Engineer: The surface our 84-residue minibinder covers is a set of strands with neighbouring loops and a helix, on an RNase H type-1 domain-containing protein from Prevotellaceae.

Target: MIKKFLFNEFGVCKNPDKTEIGSGIPHIEISTAYVRGKWTYGVTYMLADRGGAFGTNLSNTNWFKTQEDAIEHALNWVKHWLNVQIEQERNRNSSVCKSAAKILKEIENLLPKKRYVQLELFDF

Starting binder: MEERVRRAFERIKDPMEYARALGLALSGDESALEHFSPNERAIVRVLKKKYGGKPGEPVDFDFDEVIRIALERGVDPEEIRTFQ

Co-folded model of the target and the binder:
């Protein structure tokens, strides 16, 4: 049985399940909660001198059948955000780029790896 | 001012909790304000105008800029929250 997730008057989950990537700075925290048969996620993220958050909220638009799907979507969201930070900083702040690259590698190790089906087609 | 901002940022004991509380407050979850001093809570209105947010959407912010705005509005650097 999935634990009972509690939401405050603003729709934010008070007791989400948490997945931590990194510690201190850089650090990503993925929060997930289950309600009415589906999962949603929120993220808190710290990268050098910048960060952000959004809650695991009833108002969220992304809902998933499994917790694993919610976490995977959250990881891909953070990956995209990190790549944006790297692009914005390629000629400026190497500290942001280094922090983003470091945690991006950890995220990529957690995501399912893509396979080259074309190479398999050539090797019969 | 940059030295004051840098020193204030270095004092944040739990930057993840600070980021989470601020992001939630900026997106409209006022229960997150319990982690901030009264003077810091007064700054949230200014930050909402600049960063703007609504429930379920990301709010990105630059800590250096947030701290700079707070210091410009008279928040004591020692007052910027660290979780004990």
């Amino acid at each position: 049985m999935i634990k009972k997730f509690l939401f405050n008057e603003f729709g934010v989950c008070k007791n989400p399940d948490k997945t931590e990537i990194g510690s201190g700075i850089p650090h990503i925290e993925i929060s997930t909660a289950y309600v009415r048969g589906k999962w949603t996620y929120g993220v808190t993220y710290m990268l050098a001198d910048r960060g952000g958050a959004f809650g695991t909220n009833l108002s969220n638009t992304n809902w998933f059948k499994t917790q694993e799907d919610a976490i995977e979507h959250a990881l891909n969201w953070v990956k995209h955000w990190l790549n944006v930070q790297i692009e914005q900083e390629r000629n400026r702040n190497s500290s942001v780029c280094k922090s983003a690259a470091k945690i991006l590698k950890e995220i990529e190790n957690l995501l399912p790896k893509k396979r080259y089906v074309q190479l398999e087609l050539f090797d019969f | 001012m940059e030295e004051r901002v840098r020193r204030a940022f270095e004092r944040i004991k739990d930057p993840m909790e600070y980021a989470r509380a601020l992001g939630l407050a900026l997106s409209g979850d006022e229960s997150a304000l319990e982690h901030f001093s009264p003077n810091e809570r007064a700054i949230v209105r200014v930050l909402k105008k600049k960063y703007g947010g609504k429930p379920g959407e990301p709010v990105d912010f630059d800590f250096d800029e947030v701290i700079r705005i707070a210091l410009e509005r008279g928040v004591d650097p020692e007052e910027i929250r660290t979780f004990q």

Analyst: The structures and every effect on binding here are computed, not measured. Each step is compared with the parent, the best design so far.

Engineer: What happens to binding if we go with D29T, E30I and P55E?

Analyst: Predicted binding gets much weaker. The parent's D29 hydrogen-bonds to target N8 and lies against F10 and V12, while binder E30 also meets F10. The variant has no reliable placement, so the cause is unclear.

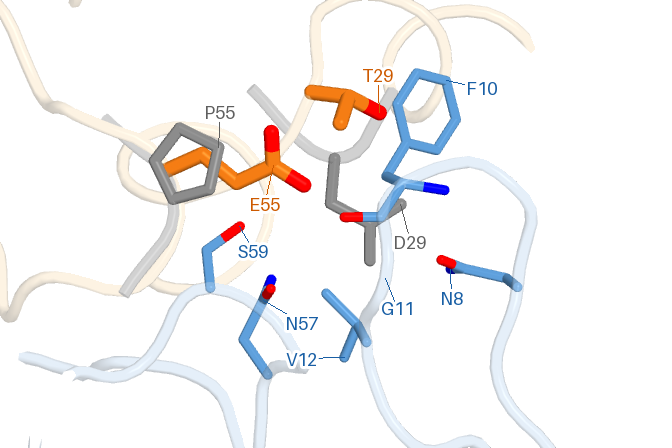
D29T and P55E overlaid on the parent's pose near target N8, F10, V12 and N57, with old side chains gray, new ones orange and target residues blue. These views use one predicted model apiece and draw its polar contacts as dashes; some don't hold up in repeat predictions, and the text doesn't count them.

Engineer: Suppose A19L, P58R and F61L were introduced. What would happen?

Analyst: Binding would probably weaken. L19 reaches target T44, M46 and G51, and R58 adds a hydrogen bond to target Y45. But L61 keeps only its backbone bond to target G51, losing the ring's contact with G51 and G52. Glycines leave a flat patch that may suit an aromatic ring.

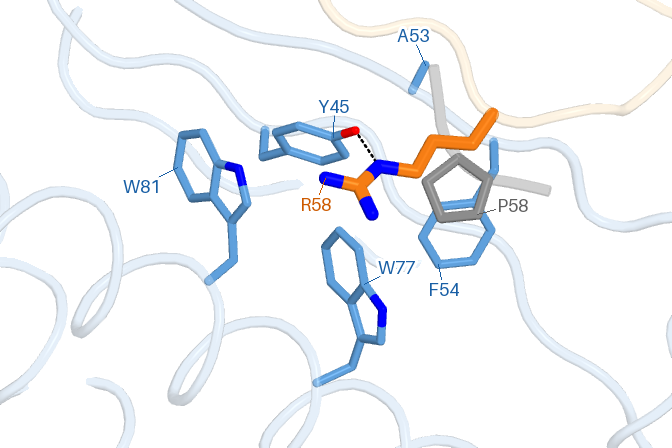
P58R beside target Y45, F54 and W77.

Engineer: Do M16L, E30P and S31A leave binding unchanged?

Analyst: No, predicted binding goes down. L16 trades target I28 and M46 for Y45, and P30 still meets target F10. A31 lacks the hydroxyl for serine's hydrogen bond to target N8, which may contribute.

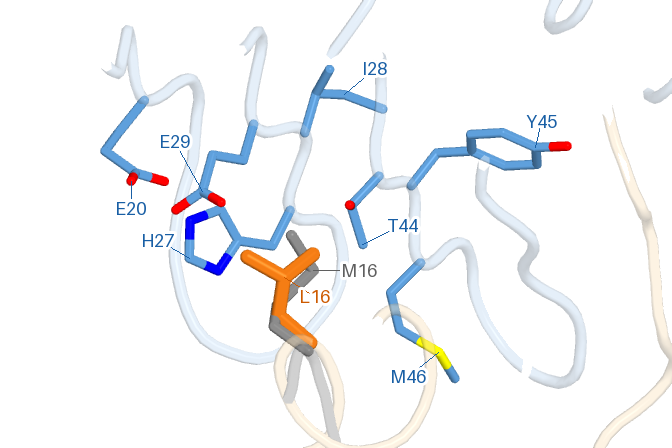
M16L among target H27, E29, T44 and Y45.

Engineer: Do L24F, V59F and D60A reduce binding?

Analyst: Yes, they are predicted to reduce it. F24 spreads onto target A53, F54 and G55, but position 59 swaps its backbone bond with target A53 for one to Y45. A60 loses aspartate's hydrogen bonds to target Y45 and W81. A new salt bridge from binder D62 to target R50 apparently doesn't compensate.

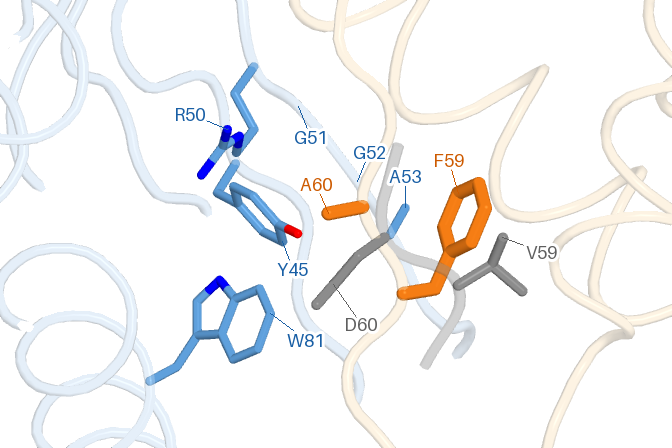
D60A and V59F near target Y45, A53 and W81.

Engineer: Rate P58V, D60Y and F61N as a modification.

Analyst: Very harmful, most likely, with no dependable bound structure. The mutations remove the proline against target F54 and W77, the carboxylate bonded to Y45 and W81, and the ring over G51 and G52. Any of these could matter.

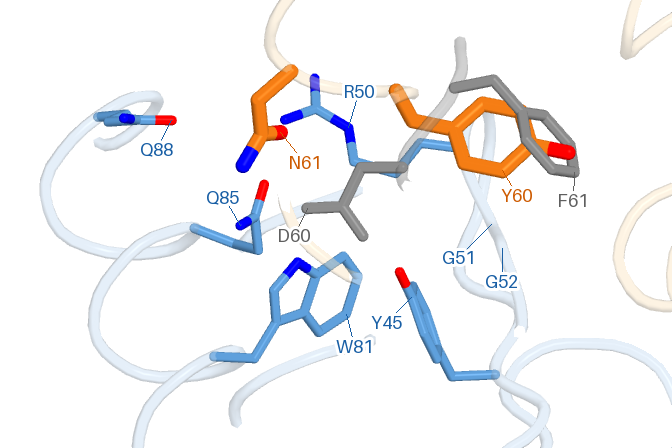
D60Y and F61N near target Y45, G51, G52 and W81.

Engineer: What if we go with E30Q, P58A and D60E?

Analyst: Modelled binding gets far weaker, and the binder's position becomes uncertain. Glutamate keeps the charge at 60, but its extra length may spoil the bonds to target Y45 and W81. The contacts of binder E30 with target F10, and P58 with F54 and W77, could also suffer.

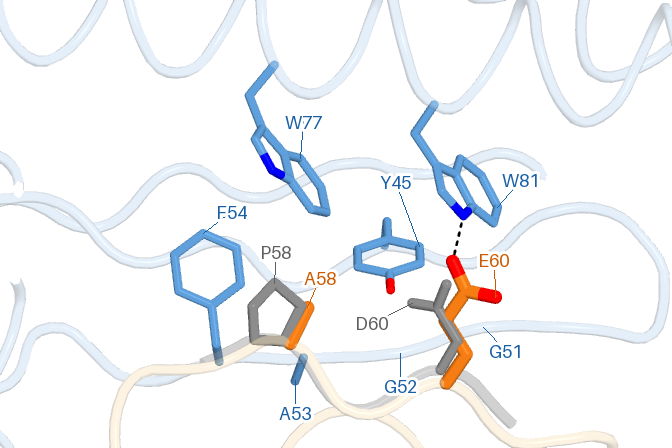
D60E and P58A near target Y45, F54, W77 and W81.

Engineer: Suppose we introduce F9Y, A19L and F61Q.

Analyst: Binding would probably weaken sharply, and no trustworthy complex emerges. Y9 adds a hydroxyl where phenylalanine meets target I25, L19 adds bulk near target T44, and Q61 replaces the ring over the target glycines with a polar chain. Their effects can't be separated.

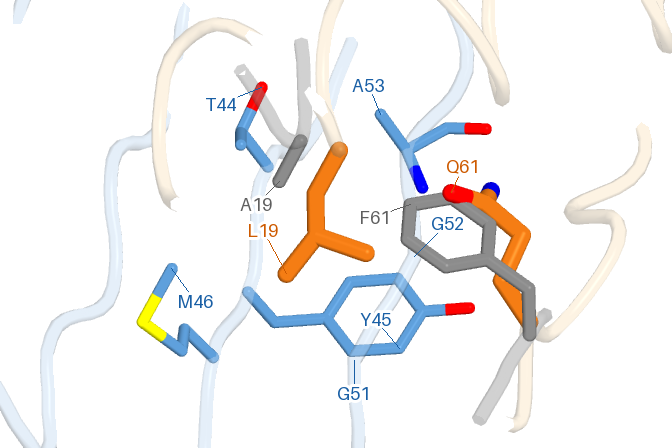
F61Q and A19L near target T44, M46, G51 and G52.

Engineer: Do R20V, L24M and P58I leave binding unchanged?

Analyst: No, predicted binding falls a long way. Binder R20 rests on target T44 near the similarly charged K18, and binder L24 touches V12. Removing that like charge doesn't save a variant that also loses the proline against target F54 and W77. With its docking unresolved, contacts offer no explanation.

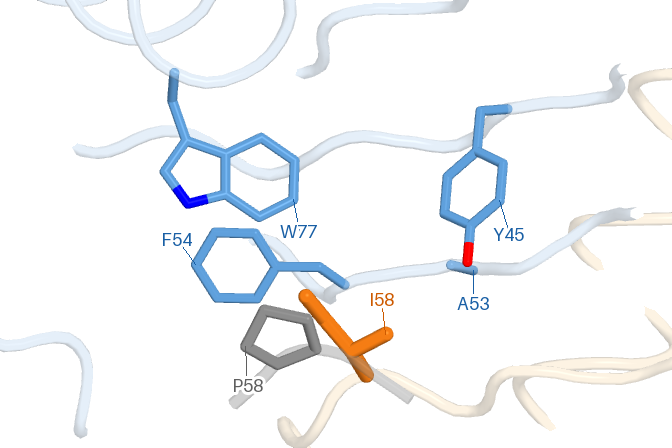
P58I beside target F54 and W77.

Engineer: Do A19I and S31V reduce binding?

Analyst: Yes, in the prediction they do. I19 reaches target T44, M46 and G52, where alanine makes little contact. V31 lies against target N8, E9 and F10 but loses the hydrogen bond to N8. Both replacements of binder S31 drop that bond and fare worse, suggesting it is useful.

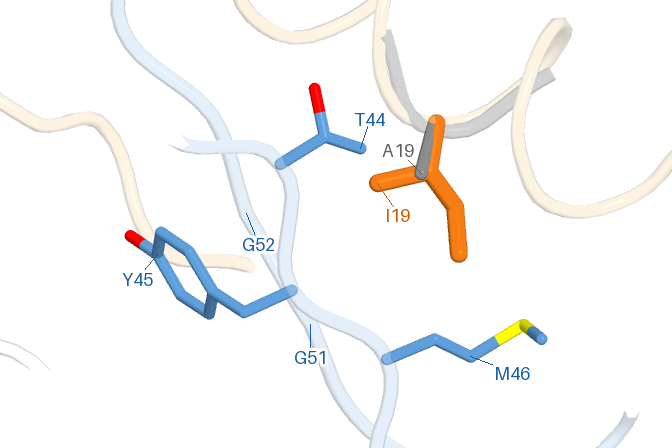
A19I against target T44, M46 and G52.

Engineer: Rate G23D, D60E and F63Y.

Analyst: Most likely very harmful, leaving no credible binding arrangement. D23 puts a charge where glycine just grazes target A53, E60 again lengthens the partner of target Y45 and W81, and Y63 adds a hydroxyl to a ring resting on target M46 and D49. None is tested alone.

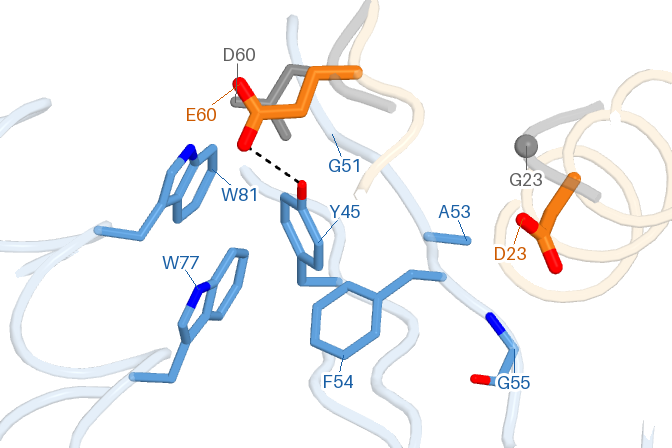
D60E and G23D near target Y45, A53 and W81.

Engineer: What happens with D29F and E57D?

Analyst: Binding is expected to get much weaker, with no settled placement. Binder E57 only brushes target A53 and F54, so I suspect D29F more: phenylalanine is bulky and cannot reproduce aspartate's hydrogen bond to target N8.

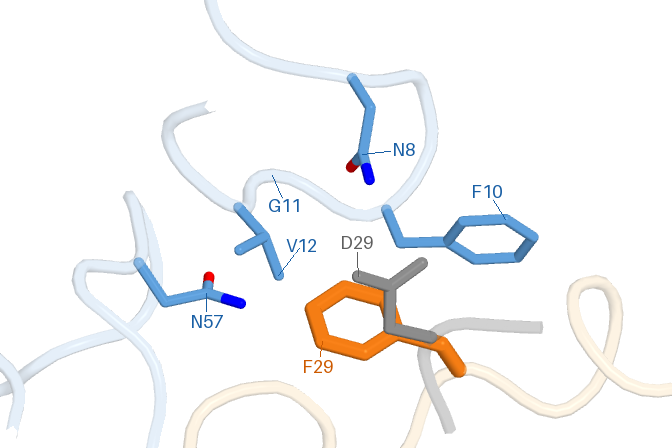
D29F overlaid on the parent's pose near target N8, F10 and V12.

Engineer: Suppose M16I, A19V and P55I were introduced.

Analyst: Binding would likely improve, and this becomes the parent. I16 keeps target H27, E29, T44 and M46, though it loses I28. V19 settles against target T44, M46 and G52, and I55 reaches target V12 and N57, where proline hardly makes contact. Added hydrophobic contact with the hydrogen bonds intact may explain the gain, but no one mutation can be credited.

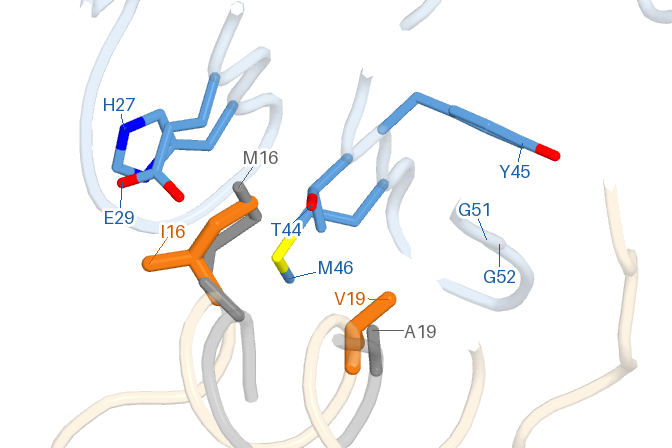
M16I and A19V against target H27, E29, T44, M46 and G52.

Engineer: Do F63M and D64L leave binding unchanged?

Analyst: No, predicted binding goes up, so both carry forward into a new parent. M63 keeps the backbone bond and contact with target D49 while giving up the ring's contacts with M46, A48, R50 and G51. L64 lies against target D49. Removing a negative charge near that aspartate may help, though the mutations aren't isolated.

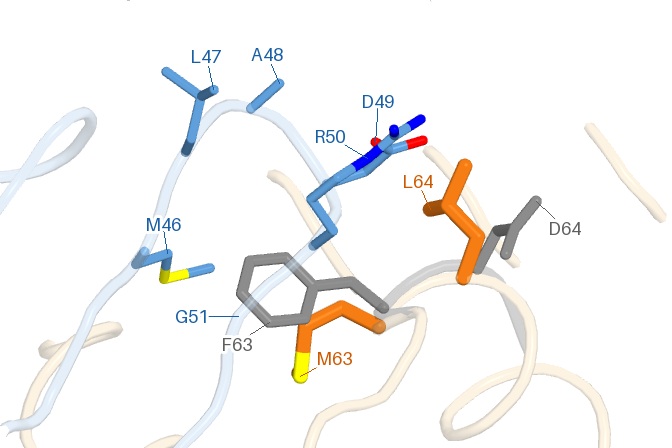
F63M and D64L near target M46 and D49.

Engineer: Do V19T and R20K reduce binding?

Analyst: Yes, they reduce modelled binding. K20 retains arginine's salt bridge to target E29 and contact with T44. T19 keeps target G51 and G52 but loses T44 and M46. Threonine swaps one of valine's methyls for a hydroxyl, so poorer nonpolar contact is the likelier cause.

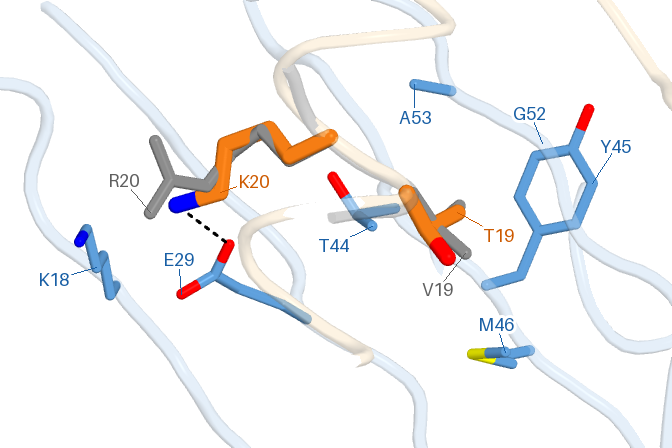
V19T and R20K near target K18, E29, T44 and M46.

Engineer: Rate L24H and F61K.

Analyst: Strongly harmful, most likely. H24 gains contact with target A53, F54 and G55. K61, however, loses both the backbone bond to target G51 and the close fit over G51 and G52. That supports the inference that this patch favors phenylalanine.

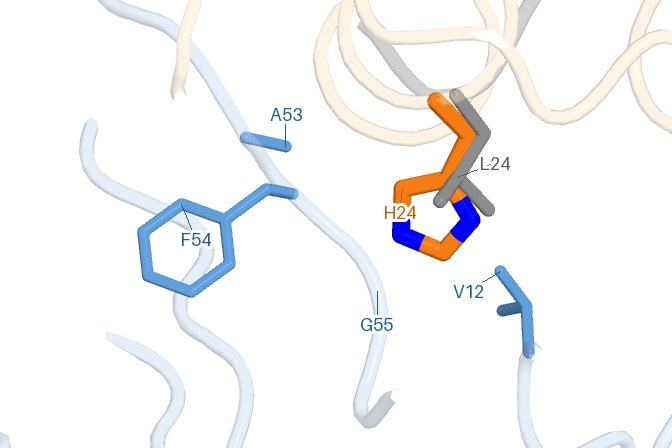
L24H beside target V12, A53, F54 and G55.

Engineer: What if we go with D29S and D60Y?

Analyst: Predicted binding gets far weaker, and the complex can't be modelled with confidence. Both mutations remove hydrogen-bonding aspartates, one facing target N8, the other Y45 and W81. Serine may be too short and tyrosine too large.

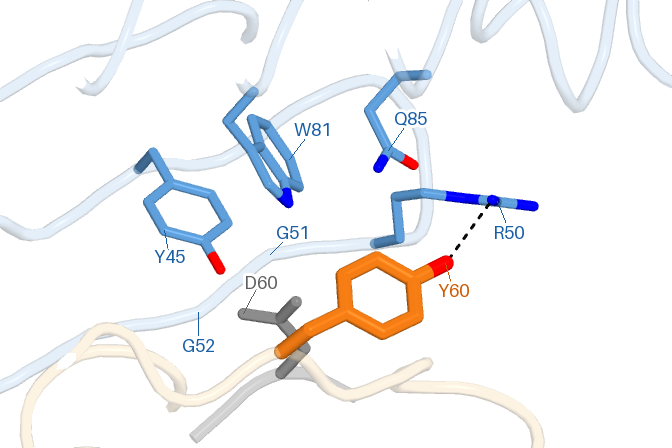
D60Y near target Y45 and W81.

Engineer: Which design is best overall?

Analyst: The one carrying M16I, A19V, P55I, F63M and D64L. Its predicted binding is far better than the start's, and its modelled interface is confident.

Final binder: MEERVRRAFERIKDPIEYVRALGLALSGDESALEHFSPNERAIVRVLKKKYGGKIGEPVDFDMLEVIRIALERGVDPEEIRTFQ

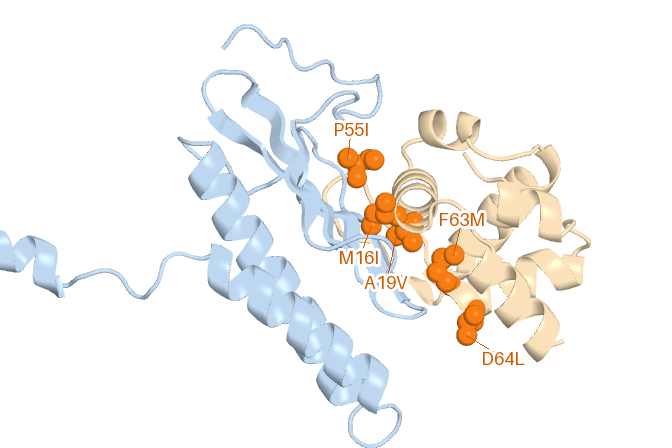
The final complex, with the target pale blue, the binder pale orange and side chains that differ from the start as orange spheres.

Engineer: What does this target want from a binder?

Analyst: The predictions favor a binder strand whose V59 and F61 pair through their backbones with target A53 and G51, followed by M63 bonding to D49. Along it, they favor proline at 58 against target F54 and W77, aspartate at 60 for Y45 and W81, and phenylalanine at 61 over the glycines. They also favor binder D29 and S31 as partners for target N8, and a positive side chain at 20 for target E29.

Around those anchors, they prefer aliphatic side chains: I16 and V19 by target T44, I55 by V12, and M63 and L64 by D49. They argue against polar residues at 19 or 61, changing either anchoring aspartate, and trading hydrogen bonds for bulk. Every step combines mutations, so each single-position preference remains an inference.